User: The target is signal peptidase I from Bacteriovorax sp. Seq25_V.

Target sequence: MELISIKDYIERIMDKNEFQILKEEIKLKNLEVDIISDSMGPYIKVGQAVEVTRVDDEFLKPFDIIIFRGVNNKLICHFILKVIDDYIITCSTKNIKNRDLPILKDNLLGKVVGIELPFFIKLKVFFYYLFS

Starting minibinder: DEDVIVHPYERLYGRLPPALQEAFSRFMPVKEEARRELIAALREGRGSEEELQRRYRERERRALDRL

The predicted pose of the binder on its target:
Amino acid sequence: MELISIKDYIERIMDKNEFQILKEEIKLKNLEVDIISDSMGPYIKVGQAVEVTRVDDEFLKPFDIIIFRGVNNKLICHFILKVIDDYIITCSTKNIKNRDLPILKDNLLGKVVGIELPFFIKLKVFFYYLFS
Amino acid sequence: DEDVIVHPYERLYGRLPPALQEAFSRFMPVKEEARRELIAALREGRGSEEELQRRYRERERRALDRL
Repeated sequence: MELISIKDYIERIMDKNEFQILKEEIKLKNLEVDIISDSMGPYIKVGQAVEVTRVDDEFLKPFDIIIFRGVNNKLICHFILKVIDDYIITCSTKNIKNRDLPILKDNLLGKVVGIELPFFIKLKVFFYYLFS
Repeated sequence: DEDVIVHPYERLYGRLPPALQEAFSRFMPVKEEARRELIAALREGRGSEEELQRRYRERERRALDRL
């Protein structure tokens, strides 16, 4: 019950509620989002708009391209390496050697549709981690 | 790093107390314009991703400061 500025209150609401609003909205319809980094290049280009659909946990597969809440409530677009219990392990196509910190399934927003990683990239990633 | 930008504040609008809805409605157009400029600059290669994202966040912060 502390007095805070209108600015601080809006920031708190946005930080806490923005992701939950997206999770509710994606249940109703697919989202269109803008990609602002090259982390999934060259398969997803900087400035590209992509469509995102809700996906149930049991249908998550390796190499699905997903959008999730990362550190500091930032949205990340990477692909799945592995699903373990309540956690998802991801990495970017630009840095397949560096696994992201595991994320809880609660931080999943959805799956990018209409874009698939080429088979050769899937093989490259698969063999890298098999022989690591 | 941040890979994705959405514009969710319109979806947030109806969840705010009425006193704050006016402040948010003044903020929303500025944030949306900044987003469009960021995307255009990224598509045209007019700066590094990090620099452009930082400028976008600065514009967002300035818009919040005006509230």

Model: All structures and effects on binding here are a model's predictions, not measurements.

User: The first candidate is L12P/L20N. Binder Leu12 lies against target Ile13 and Ile21, and binder Leu20 against target Ile6 and Tyr9. What happens?

Model: It is expected to be a weaker binder, and the model cannot place it reliably. Proline may disrupt the first helix, while asparagine probably suits a hydrophobic patch poorly.

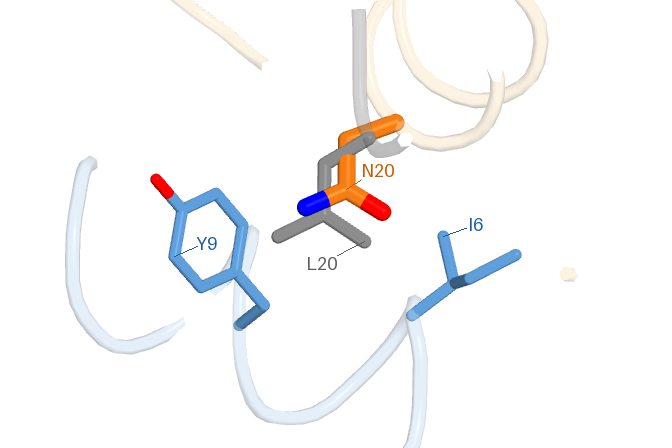
L20N beside target Ile6 and Tyr9, with the old side chain gray, the new one orange and target residues blue. Dashes in these pictures mark polar contacts in a single prediction; only those that persist from model to model count as bonds in the text.

User: What about D3E/V4I? In the binder's opening loop, Asp3 hydrogen-bonds to target Ser37, Ser39 and His78, while Val4 touches target Val33, Ile67, Leu75 and Cys77.

Model: The modelled interface deteriorates, leaving the binding position uncertain. Each edit adds just one carbon, so this site may have little spare room.

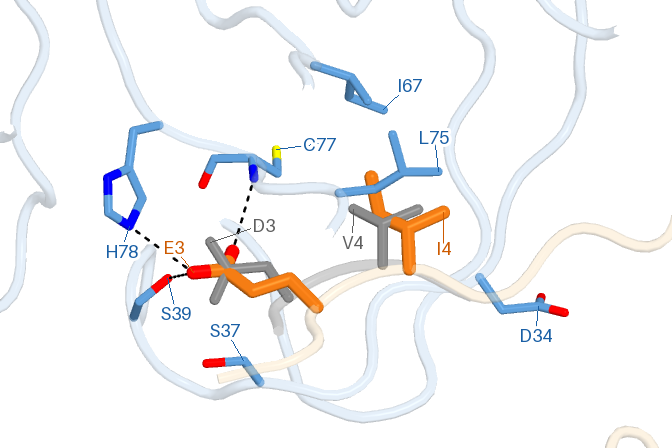
D3E/V4I among target Ser37, Ser39, Ile67, Leu75 and His78.

User: And I5W/D65Q? Binder Ile5 pairs backbones with target Asp34 and touches target Ile36; binder Asp65 forms a salt bridge with target Lys7.

Model: Weaker binding is predicted, without a dependable arrangement. Tryptophan may be too bulky, and neutral glutamine cannot keep the salt bridge.

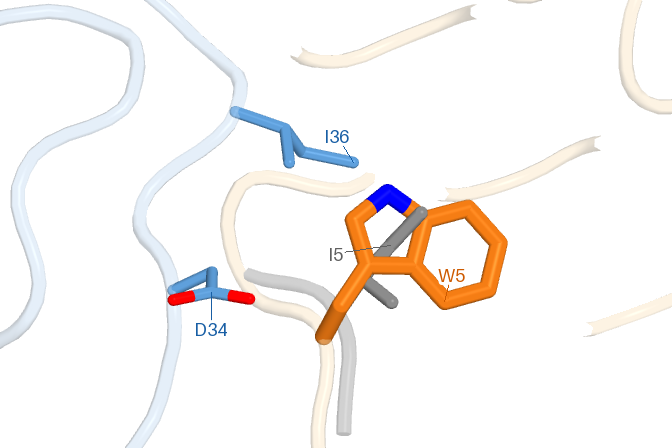
I5W near target Asp34 and Ile36.

User: How does V4R/E49D fare? Binder Val4 occupies that hydrophobic site, and binder Glu49 touches target Ser37 and hydrogen-bonds to the target's Asp38 backbone.

Model: The modelled interface deteriorates, and its geometry is unresolved. Arginine would put charge among nonpolar side chains, and the shorter aspartate may not reach.

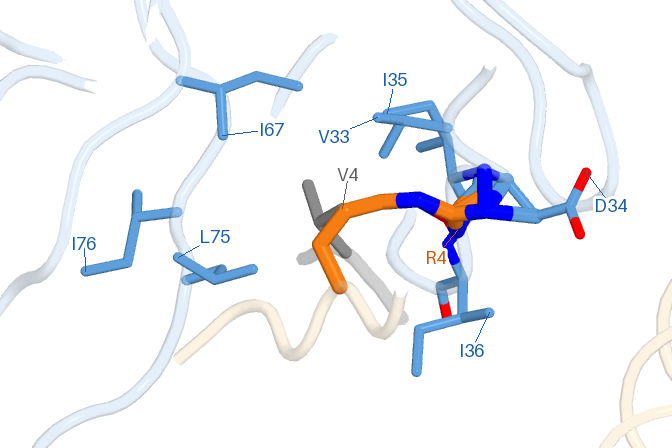
V4R near target Val33, Ile67 and Leu75.

User: V6L/E49M changes that glutamate along with binder Val6, which contacts target Leu22, Val33 and Leu75. What follows?

Model: This candidate is expected to be a weaker binder, with no trustworthy placement. Leucine may fit differently, and methionine would forfeit glutamate's hydrogen bonding.

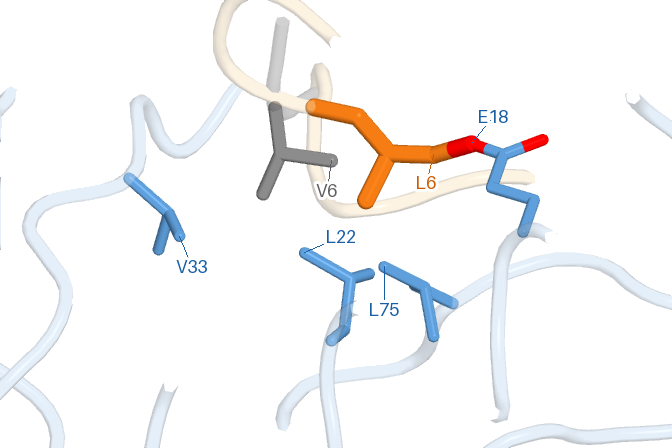
V6L near target Leu22, Val33 and Leu75.

User: What about Q53K/R61E, in the binder's third helix? Gln53 touches target Ile36 and hydrogen-bonds to its backbone; Arg61 has no steady partner.

Model: The modelled interface improves greatly, and this becomes the parent sequence. Binder Lys53 keeps the same contacts, while Glu61 forms a salt bridge with target Lys7, despite nearby target Glu11. That charge match plausibly helps, though neither edit appears alone.

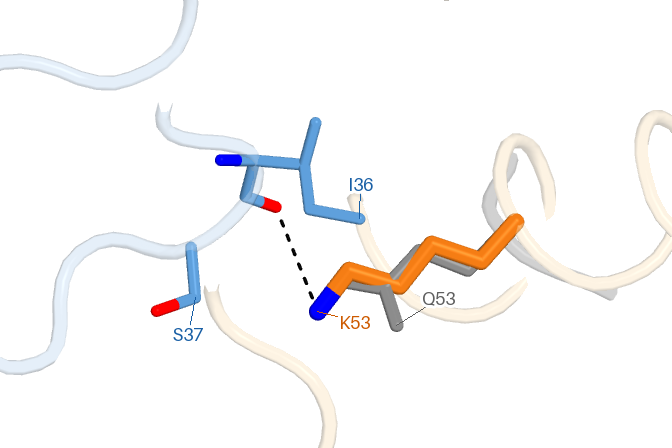
Q53K beside target Ile36 and Ser37.

User: And R43N/E49A? Binder Arg43 hydrogen-bonds to the backbone of target Gly47, as binder Glu49 does to that of target Asp38.

Model: It is expected to be a much weaker binder. Asn43 only grazes the target and Ala49 loses contact, although binder His7 gains a hydrogen bond to target Asp34. Both replacements seem too short to reach the target's loops.

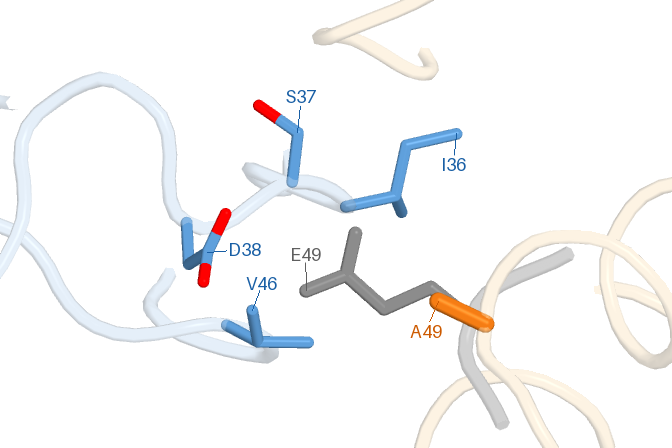
E49A near target Ser37 and Asp38.

User: Next is R15L/E37D. Binder Arg15 touches target Ile21 and forms a salt bridge with target Glu24; binder Glu37 has no lasting contact.

Model: The modelled interface improves, so both edits enter the parent sequence. Leu15 rests on target Ile13 and Asn17, Asp37 stays clear, and binder Arg43 gains a salt bridge with target Asp34. Nonpolar packing may outweigh the lost charge pair.

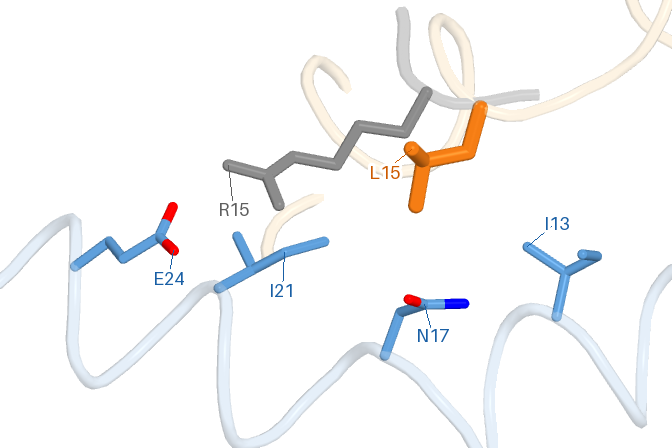
R15L near target Ile13, Asn17, Ile21 and Glu24.

User: What does E61Q/L67A do? Binder Glu61 pairs with target Lys7, and the binder's terminal Leu67 touches target Ile6.

Model: Binding is expected to weaken. Gln61 trades the salt bridge for a hydrogen bond to target Glu11, and Ala67 loses contact. Either loss could be responsible.

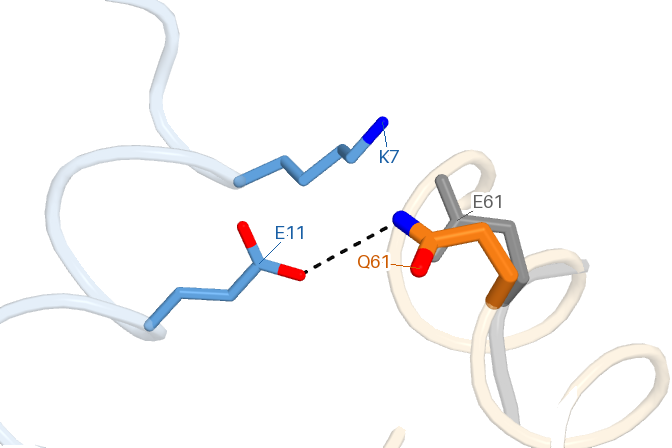
E61Q beside target Lys7 and Glu11.

User: And R57E/E60Q? Binder Arg57 sits near the like-charged target Lys74, and binder Glu60 brushes target Met14.

Model: The modelled interface deteriorates. Glu57 gains a salt bridge with target Lys74, while Gln60 makes no steady contact. These contacts do not explain the decline.

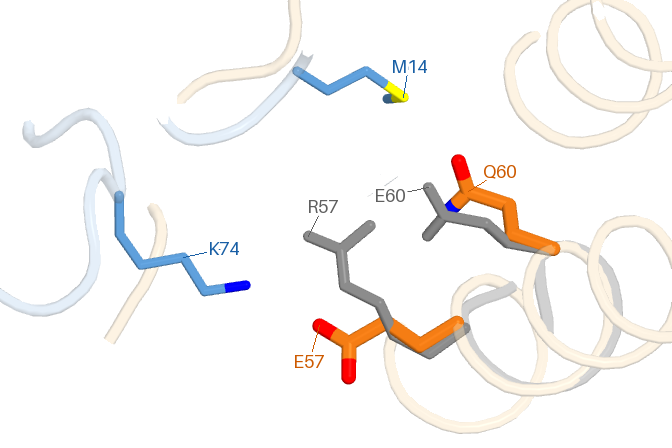
R57E/E60Q near target Met14 and Lys74.

User: How about I5T/L20F? Binder Ile5 lies along target Asp34 and Ile36, and binder Leu20 against target Ile6 and Tyr9.

Model: Predicted binding is essentially unchanged, and the parent sequence stays. Both replacements keep those partners, plausibly because position 5 bonds through its backbone and phenylalanine remains hydrophobic.

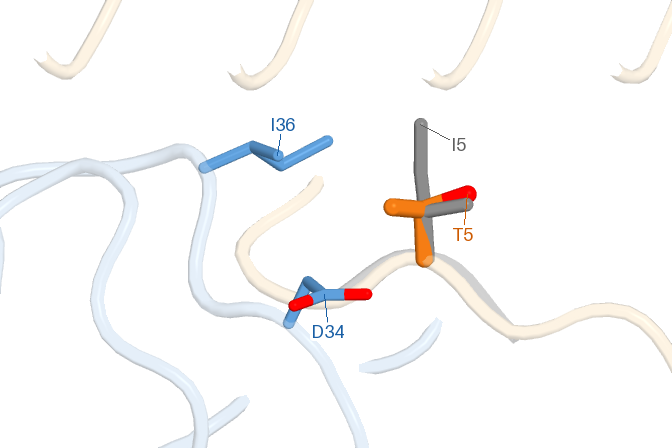
I5T beside target Asp34 and Ile36.

User: What of L12R/A23V? Binder Leu12 now contacts target Met14, Glu18 and Ile21; binder Ala23 just reaches target Ile6.

Model: A much weaker binder is expected. Arg12 forms a salt bridge with target Glu18 but leaves Met14, Val23 makes only glancing contacts, and binder Pro8 loses its packing on that helix. The new charge pair probably cannot replace the lost packing.

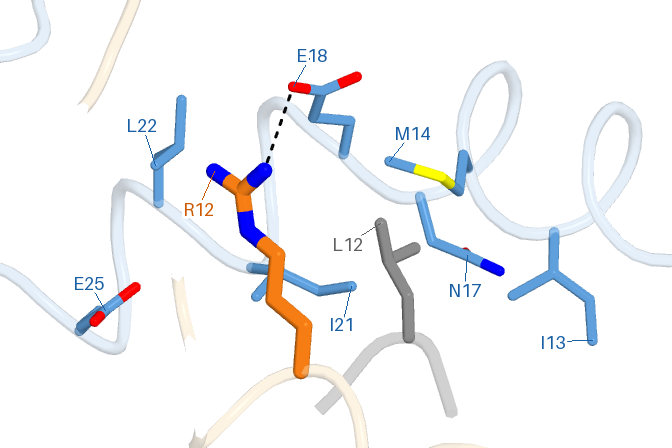
L12R near target Met14, Glu18 and Ile21.

User: And I5S/Y13Q? Binder Ile5 still adjoins target Asp34 and Ile36, while binder Tyr13 has no steady target contact.

Model: The modelled interface improves, making this the parent sequence. Ser5 keeps the same contacts and Gln13 makes none, but binder Tyr9 settles onto target Ile21, Leu22 and Glu25 as binder Pro8 withdraws. The gain may come indirectly, from this rearranged loop.

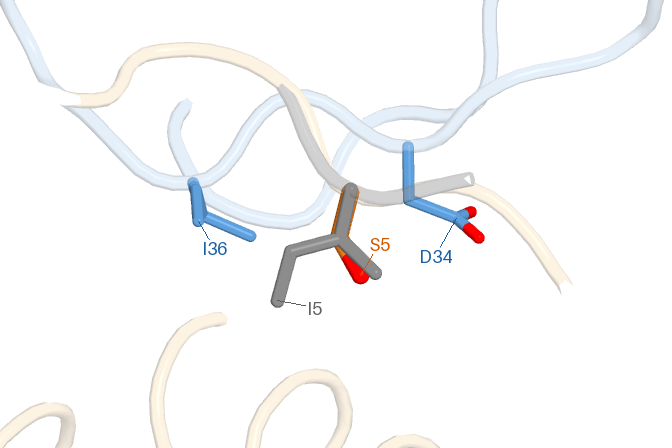
I5S beside target Asp34 and Ile36.

User: What about L12M/L20I? Binder Leu12 touches target Met14, Asn17 and Ile21, and binder Leu20 target Ile6 and Tyr9.

Model: It is expected to be a weaker binder. Met12 adds target Ile13 and Ile20 adds target Ile10, while binder Leu15 loses target Ile13 and binder Asp3 loses packing on target Ser37. Shape may matter more than extra contacts.

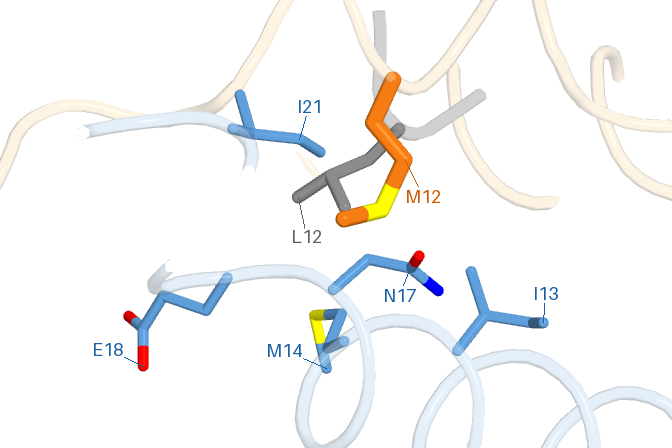
L12M near target Ile13, Met14, Asn17 and Ile21.

User: How does V6Y/L64I compare? Binder Val6 contacts target Leu22 and Val33, and binder Leu64 target Lys7 and Glu11.

Model: The modelled interface holds about level, so the parent sequence is retained. Both keep their partners, and Tyr6 adds a hydrogen bond to target Glu25. Binder His7 and Pro8 gain contacts while Tyr9 loses its own, perhaps cancelling out. Size alone therefore seems not to be the limit at position 6.

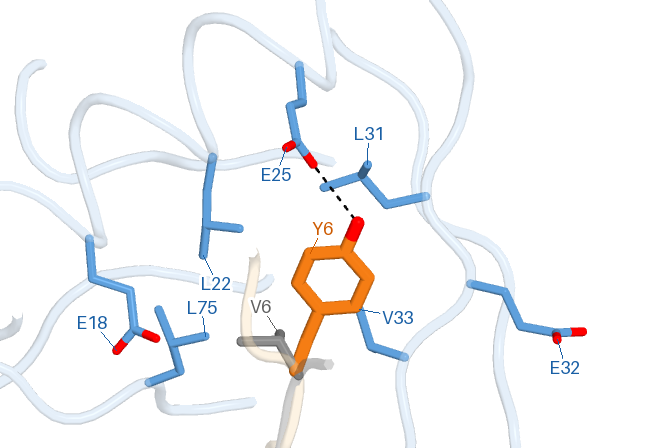
V6Y near target Leu22, Glu25 and Val33.

User: And S5D/F24L? Binder Ser5 pairs backbones with target Asp34, and binder Phe24 covers target Ile10 and Met14.

Model: The modelled interface deteriorates sharply. Asp5 keeps its contacts, but Leu24 only skims target Ile10, and binder Tyr9 comes off the target. Losing the aromatic ring may be costly, as may placing an acid beside target Asp34.

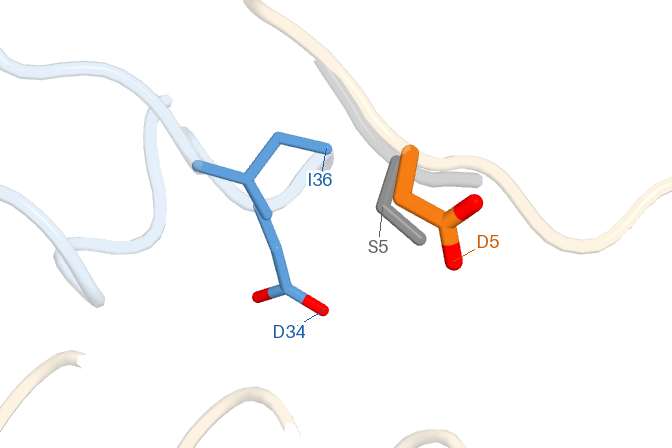
S5D beside target Asp34 and Ile36.

User: Which design is best overall, and what does this target want?

Model: The best carries I5S/Y13Q/R15L/E37D/Q53K/R61E. It is expected to be a much stronger binder than the start, with a confidently modelled interface.

Final sequence: DEDVSVHPYERLQGLLPPALQEAFSRFMPVKEEARRDLIAALREGRGSEEELKRRYREREERALDRL

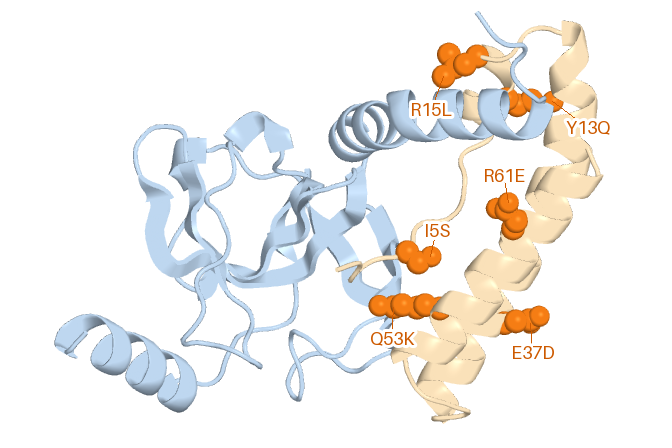
The final complex, with the target pale blue, the binder pale orange and side chains that differ from the start as orange spheres.

User: What should a new design keep and avoid?

Model: Edits came in pairs, so individual preferences are inferred. In the binder's opening loop, the predictions favor Asp3 for hydrogen bonds to target Ser37, Ser39 and His78, Val4 against target Val33, Ile67 and Leu75, and a small, uncharged residue at position 5, pairing backbones with target Asp34.

Along the target's helical face, from Ile6 to Leu22, they favor hydrophobic binder residues: Tyr9, Leu12, Leu15, leucine or phenylalanine at 20, Phe24 and Leu67. Long polar side chains suit binder positions 43, 49 and 53, which reach the backbone of target Gly47, Asp38 and Ile36 respectively. Acids at binder positions 61 and 65 complement target Lys7.

The predictions argue against enlarging binder residues 3 and 4, putting charge at 4, 5 or 12, and shortening 24, 43 or 49. A new salt bridge or extra contact does not by itself ensure a better modelled interface.